Mutating a minibinder against an SIS domain protein

The target was an SIS domain-containing protein from Cellvibrionales, possibly one domain of a longer chain.

Target sequence: MNSYQQITRLFQQHLETLSLSVDELADAIEVIATAIVQTSFAEKKVFVVGLGFDGISAQSLIHSLEAGLERDRPALPCIGVSDLHHGSRGSAIQWACNRLRALGQPADIVVVFGQQLTTEDRDLIAKAATQRDMTALWVPNEGGTDSIMTMTTAAQAQQQMTALAIGYLVDVLAFGPISNEA

Starting binder, 72 residues: MAEVIIFYEDLKFVLYPRLIEKDGDEFLKATAEIYDKDDNLLAEFVEEFPFEDFLNLMGIVKKFYEKYKEEQ

The predicted pose of the binder on its target:
């Protein structure tokens, strides 16, 4: 298989993965986006957690919340908790939990891109959120695994698209439809 | 599905909420699973509640806990 065929196959796999999962993802995106908007309008904060490669999706959502994606509009109250310590992953979980405990307040929410997290690490984050009376919402992803080495390109693309879709829907729900009239 | 994980009274509550609409109002329909410290499933409930209660999910979890205790 030559390089062109490998690239074409990759795009076809991505399209197939999205087609098979879109309904389930849409339900999750709707819940998460609505929760973000309600939290923001209640003057509470939205934490967005992403460690390792999950940090790419987390930063994308944070940017969308702060600046908008397809239009300029007021920033929503959010705090990014992304991995800045690539060399020590155990300390990254401890750091993230410490940030949540230090800054979280009752009725804040935590949106977690946790594809690269073990069950133990997910429970630690959930416990930290609960200690501050926050709700942690876990973004689903096709092909979820406990390690970065098992995440396929299609799964990574789906996670990044999900982050963009959440940001898009938040914008629409908070500030009205984005006009695309011809 | 989106997953909500809350710890209360040494139990783990895992909720799988879905947005639904009833007579023009937004509701959450959620399956709630209750696990012990060893991740054994202890109980399962399905409930619907207004979406605005999402900001008070700890209050909802406390109600599930009391219902679970009454059934023991």
């Amino acid at each position: 298989m030559n390089s062109y065929q490998q690239i074409t196959r990759l795009f076809q796999q991505h399209l197939e993965t999205l087609s098979l999962s879109v309904d389930e993802l849409a339900d999750a995106i709707e819940v998460i986006a609505t929760a973000i908007v309600q939290t923001s309008f209640a003057e509470k904060k939205v934490f967005v957690v992403g460690l390792g490669f999950d940090g790419i999706s987390a930063q994308s959502l944070i940017h969308s919340l702060e600046a908008g994606l397809e239009r300029d509009r007021p920033a929503l109250p959010c705090i990014g908790v992304s991995d800045l310590h690539h060399g020590s992953r155990g300390s990254a979980i401890q750091w993230a939990c410490n940030r949540l405990r230090a800054l979280g307040q009752p009725a804040d929410i935590v949106v977690v891109f946790g594809q690269q997290l073990t069950t133990e690490d997910r429970d630690l984050i959930a416990k930290a959120a609960t200690q501050r009376d926050m709700t942690a919402l876990w973004v689903p992803n096709e092909g979820g695994t406990d390690s970065i080495m098992t995440m396929t390109t299609a799964a990574q693309a789906q996670q990044q698209m999900t982050a963009l879709a959440i940001g898009y829907l938040v914008d629409v729900l908070a500030f009205g439809p984005i006009s695309n009239e011809a | 599905m989106a997953e909500v994980i809350i710890f209360y009274e040494d139990l783990k509550f895992v909720l799988y909420p879905r947005l639904i609409e009833k007579d023009g109002d937004e509701f959450l329909k959620a399956t709630a699973e209750i696990y012990d410290k060893d991740d054994n499933l202890l109980a399962e409930f399905v409930e619907e509640f207004p979406f605005e209660d999402f900001l008070n999910l700890m209050g909802i979890v406390k109600k599930f806990y009391e219902k679970y205790k009454e059934e023991q």

The site comprised a helical stretch from Glu24 to Gln38, another from Thr119 to Thr130, and a strand from Thr135 to Trp138. All structures here were computed, so every binding effect is a prediction, not a measurement. Each trial mutated the binder and compared the result with the incumbent, the best design so far.

1. The mutation p.Phe51Gln replaced a first-helix ring that lay against target Thr34 and Gln38. In models of the complex, the variant bound about as favorably as the incumbent, which stayed. Gln51 formed a backbone hydrogen bond with Gln38, perhaps offsetting the lost packing.

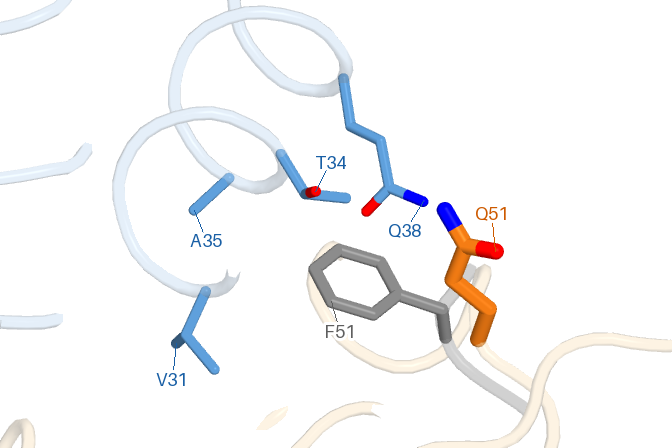
The p.Phe51Gln site by target Val31, Thr34, Ala35 and Gln38, with the old side chain gray, the new one orange and target residues blue. Here and below, any dashes link polar atoms that lie close in one sampled model; some don't hold up in repeat predictions, and the text doesn't count them.

2. The mutation p.Glu26Arg reversed a third-strand charge that had no lasting target contact. It was flagged as a predicted affinity gain and was adopted. Arg26 found no stable partner either, while binder Phe54 gained target Thr34 and left Leu137. These contacts did not explain the gain, though a positive charge may have suited the acidic target helix.

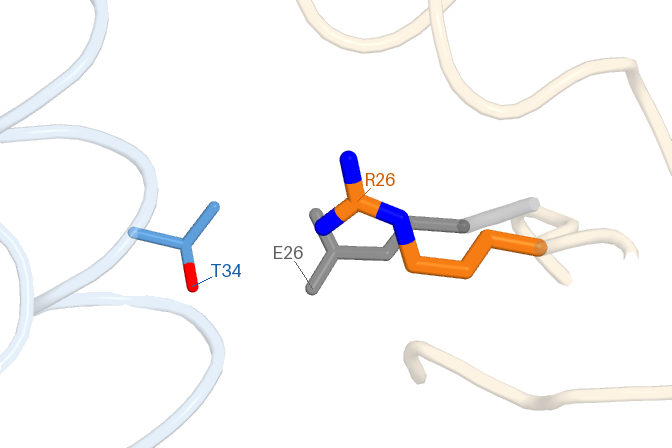
The p.Glu26Arg site with target Thr34.

3. This trial combined p.Ala2Glu, p.Lys12Ile and p.Phe54Trp. Loop residue Ala2 had nestled against target Ala28, Val31 and Ile32, second-strand Lys12 had formed a salt bridge with Asp123, and first-helix Phe54 had covered Val31, Thr34 and Ala35. Against the incumbent, the variant was predicted to lose heavily on binding and was discarded. It could not be placed reliably on the target. A charge in a nonpolar patch, a lost salt bridge or a bulkier ring could each have contributed.

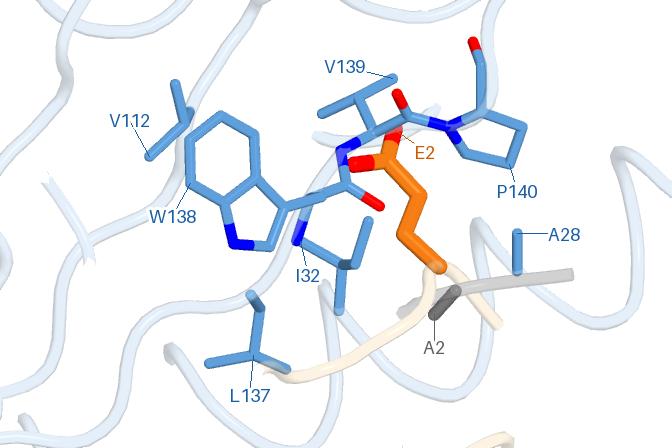
The p.Ala2Glu site, overlaid on the incumbent's pose, with target Ala28, Ile32, Val112 and Leu137 to Pro140.

4. The mutation p.Met58Pro altered a second-helix residue that only grazed target Thr130. The modelled interface was better than the incumbent's, and proline was kept. Pro58 rested against target Asp133, and binder Val4 and Phe54 reached Thr135, although binder Glu3 lost its salt bridge to Arg122. Proline restricts the backbone and may have shifted how the binder sat.

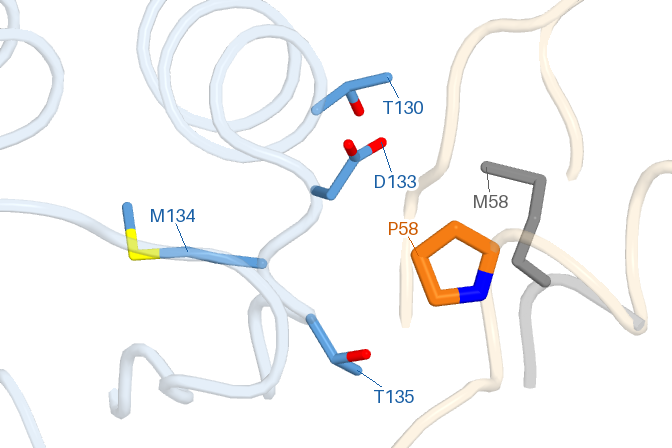
The p.Met58Pro site with target Thr130, Asp133, Met134 and Thr135.

5. The mutation p.Glu52Arg changed a first-helix residue that had a backbone hydrogen bond with target Gln38. The variant was computed to bind about as favorably as the incumbent and was not adopted. Arg52 merely brushed Gln38, suggesting that neither the bond nor the charge mattered much here.

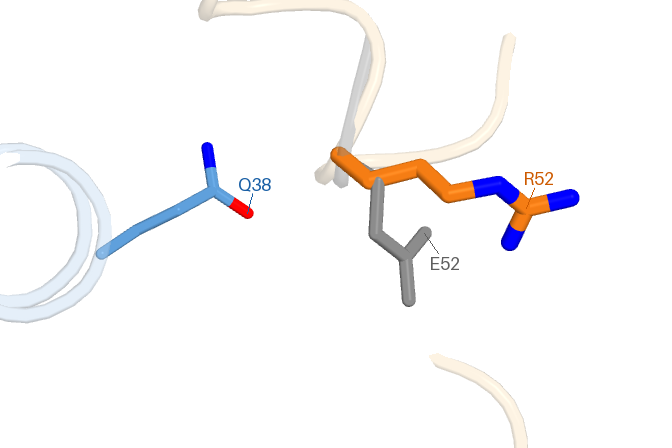
The p.Glu52Arg site with target Gln38.

6. The mutation p.Lys12Asp reversed the charge paired with target Asp123. The prediction flagged a large affinity loss, and Lys12 stayed. No dependable binding arrangement emerged, probably because repulsion between two carboxylates replaced the salt bridge.

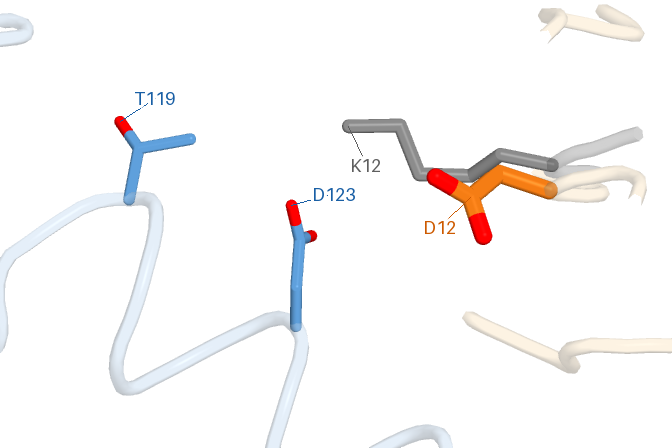
The p.Lys12Asp site with target Thr119 and Asp123.

7. The mutation p.Leu19Phe enlarged a second-strand side chain that touched target Glu30 and Thr34. Against the incumbent, it was predicted to win on binding and was carried forward. Phe19 kept both contacts and added Val31, which binder Ala2 and Phe54 also regained. The broader ring probably covered this helix face more fully.

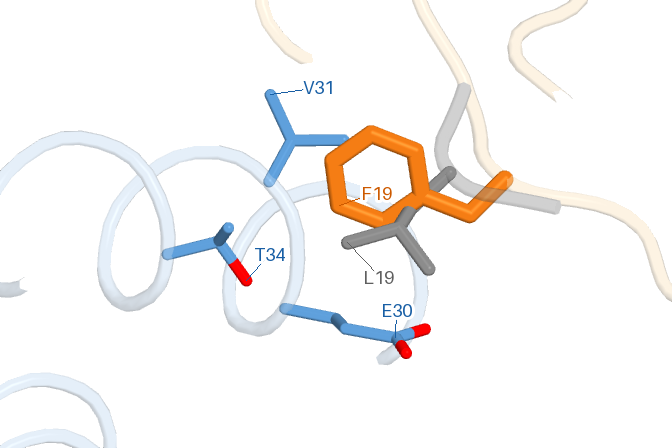
The p.Leu19Phe site with target Glu30, Val31 and Thr34.

8. The mutation p.Phe7Leu removed a first-strand ring that spanned target Asp123, Ala126 and Lys127. The computed interface was worse than the incumbent's, so Phe7 remained. Leu7 touched Lys127 and Thr130 but missed Asp123 and Ala126. Nonpolar character alone apparently could not replace the ring's breadth.

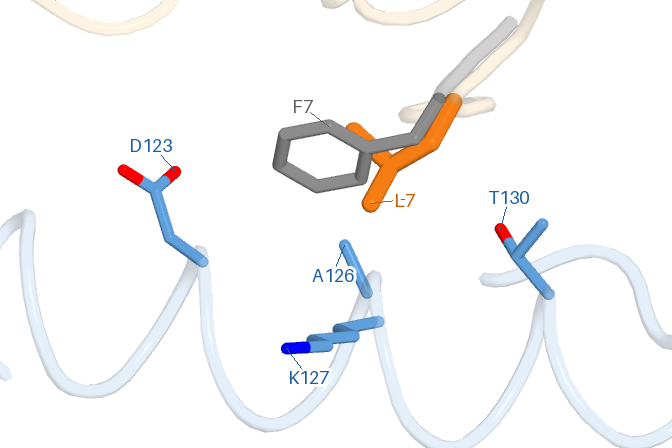
The p.Phe7Leu site with target Asp123, Ala126, Lys127 and Thr130.

9. The mutation p.Phe7Asp put a short acid in place of the same ring over target Asp123, Ala126 and Lys127. In the models, the variant bound far less favorably than the incumbent and was dropped. Asp7 scarcely reached Lys127 and Thr130. It probably sacrificed nonpolar burial while bringing a like charge near Asp123.

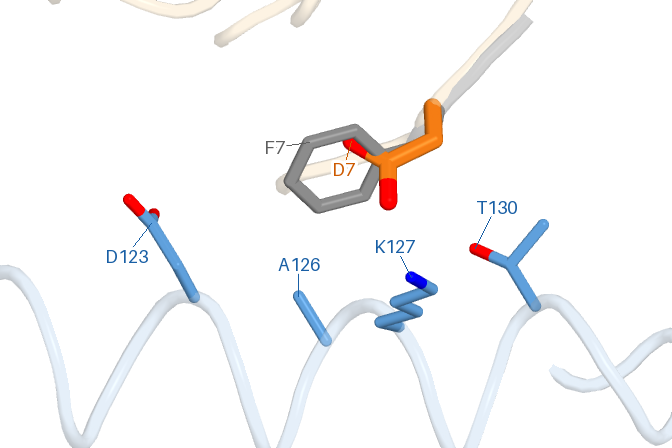
The p.Phe7Asp site with target Asp123, Ala126, Lys127 and Thr130.

10. The mutation p.Lys12Tyr substituted a neutral ring for the lysine that lay along target Asp123 and paired with its charge. It was flagged as a large predicted affinity loss and was set aside. Tyr12 held no persistent contact, and binder Phe7 also lost Asp123. Binder Glu3 regained its bridge to Arg122, apparently without compensating. Together with trial 6, this suggested that position 12 needed positive charge.

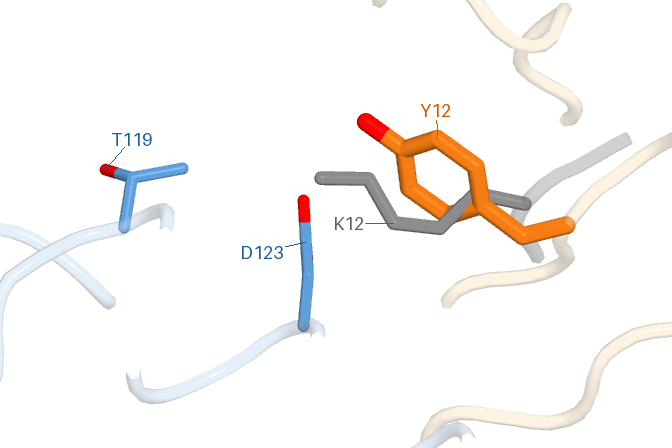
The p.Lys12Tyr site with target Thr119 and Asp123.

11. The mutation p.Arg26Lys exchanged basic residues at a position that by now formed a salt bridge with target Glu30. It was predicted roughly to tie with the incumbent on binding, and Arg26 stayed. Lys26 preserved the bridge, so the charge seemed to matter more than the group carrying it.

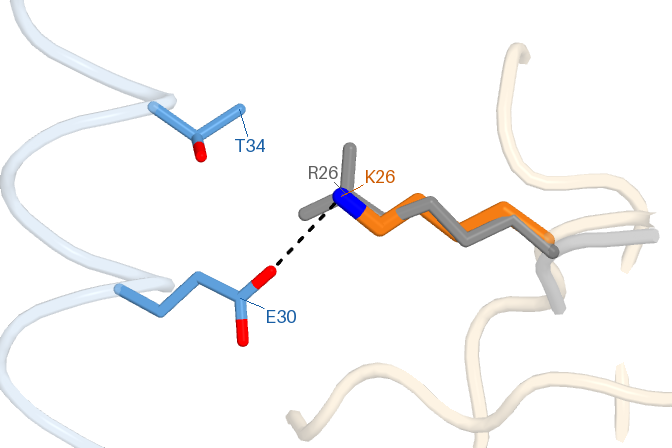
The p.Arg26Lys site with target Glu30 and Thr34.

12. The mutation p.Phe7His tested a different ring against target Asp123, Ala126 and Lys127. The modelled interface was far worse than the incumbent's, and histidine was rejected. His7 retained Ala126 and Lys127 but lost Asp123. A smaller, polar ring presumably covered less surface and was costlier to strip of water.

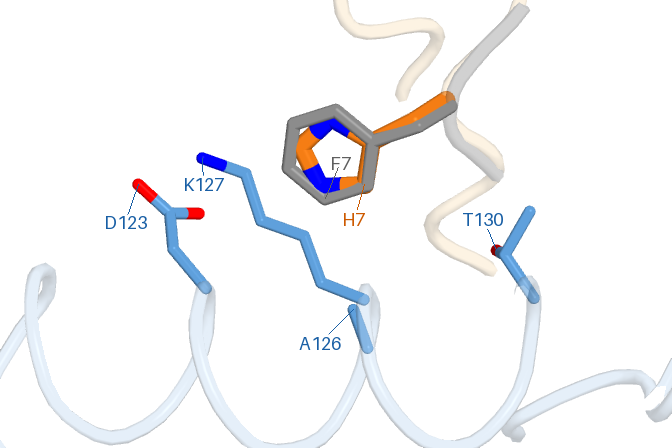
The p.Phe7His site with target Asp123, Ala126, Lys127 and Thr130.

13. This trial combined p.Asp25Glu, p.Phe54Leu and p.Leu55Ala. Third-strand Asp25 had no regular target contact, while in the first helix Phe54 lay against target Val31, Thr34 and Ala35, and Leu55 against Gln38. The variant was computed to bind more favorably than the incumbent, and all three mutations were kept. Glu25 still had no steady partner, Leu54 traded Val31 for Gln38, and Ala55 made a backbone hydrogen bond with Gln38. Smaller side chains may have let the helices settle together, but no mutation could be credited alone.

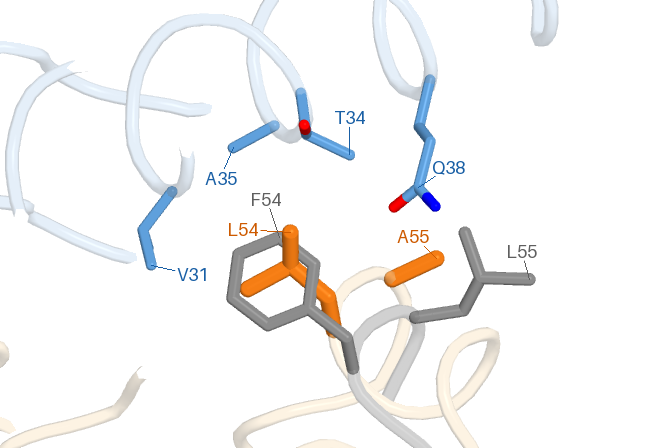
The p.Phe54Leu and p.Leu55Ala sites with target Val31, Thr34, Ala35 and Gln38.

14. The mutation p.Phe7Asp was repeated on the new incumbent, where Phe7 still covered target Asp123, Ala126 and Lys127. The prediction flagged a large affinity loss, and Phe7 was retained. Asp7 again only skimmed Lys127 and Thr130, and binder Lys12 lost its packing against Asp123. The ring may therefore also have supported its neighbor's contact.

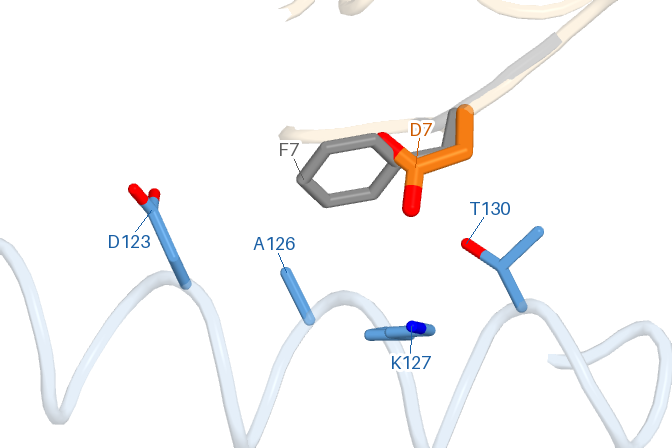
The p.Phe7Asp site in the new background, with target Asp123, Ala126, Lys127 and Thr130.

15. The mutation p.Phe19Tyr added a hydroxyl to the ring lying on target Glu30, Val31 and Thr34. Against the incumbent, it was predicted to lose on binding and was not kept. Tyr19 touched the same residues, while binder Phe51 lost Thr34 and Leu54 gained Val31. The contacts gave no clear cause, though the hydroxyl may have lacked a partner.

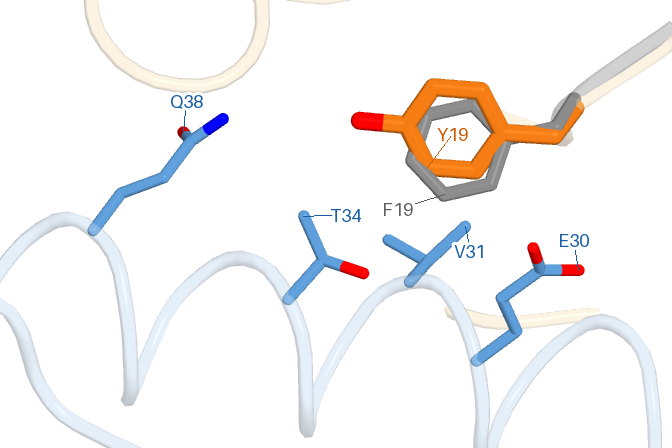
The p.Phe19Tyr site with target Glu30, Val31, Thr34 and Gln38.

The best design came from trial 13 and carried p.Leu19Phe, p.Asp25Glu, p.Glu26Arg, p.Phe54Leu, p.Leu55Ala and p.Met58Pro. Its interface was modelled with confidence, and its predicted binding was far better than the starting design's.

Final sequence: MAEVIIFYEDLKFVLYPRFIEKDGERFLKATAEIYDKDDNLLAEFVEEFPFEDLANLPGIVKKFYEKYKEEQ

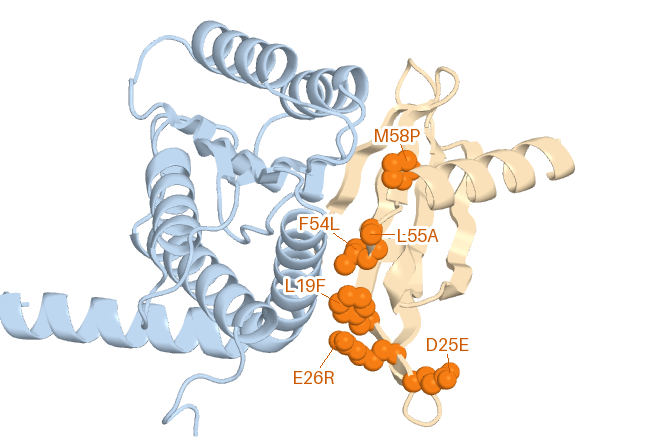
The final complex, with the target pale blue, the binder pale orange and side chains that differ from the start as orange spheres.

The predictions favored a binder that engaged both target helices and the strand. Binder Glu3 paired its backbone with target Trp138 and its charge with Arg122, while Val4, Ile5 and Ile6 supplied nonpolar packing, though none of these four was mutated. The clearest preferences lay around target Asp123, for a broad nonpolar ring at binder position 7 and a positive side chain at 12. Along the other helix, the models favored phenylalanine at 19 over target Val31 and either arginine or lysine at 26 beside Glu30. They also favored proline at 58 and, within a combined change, leucine at 54 and alanine at 55 near target Gln38. Positions 51 and 52 tolerated the polar replacements tried. The changes to avoid, on these predictions, were a smaller or polar residue at 7, loss of the positive charge at 12, and an added hydroxyl at 19.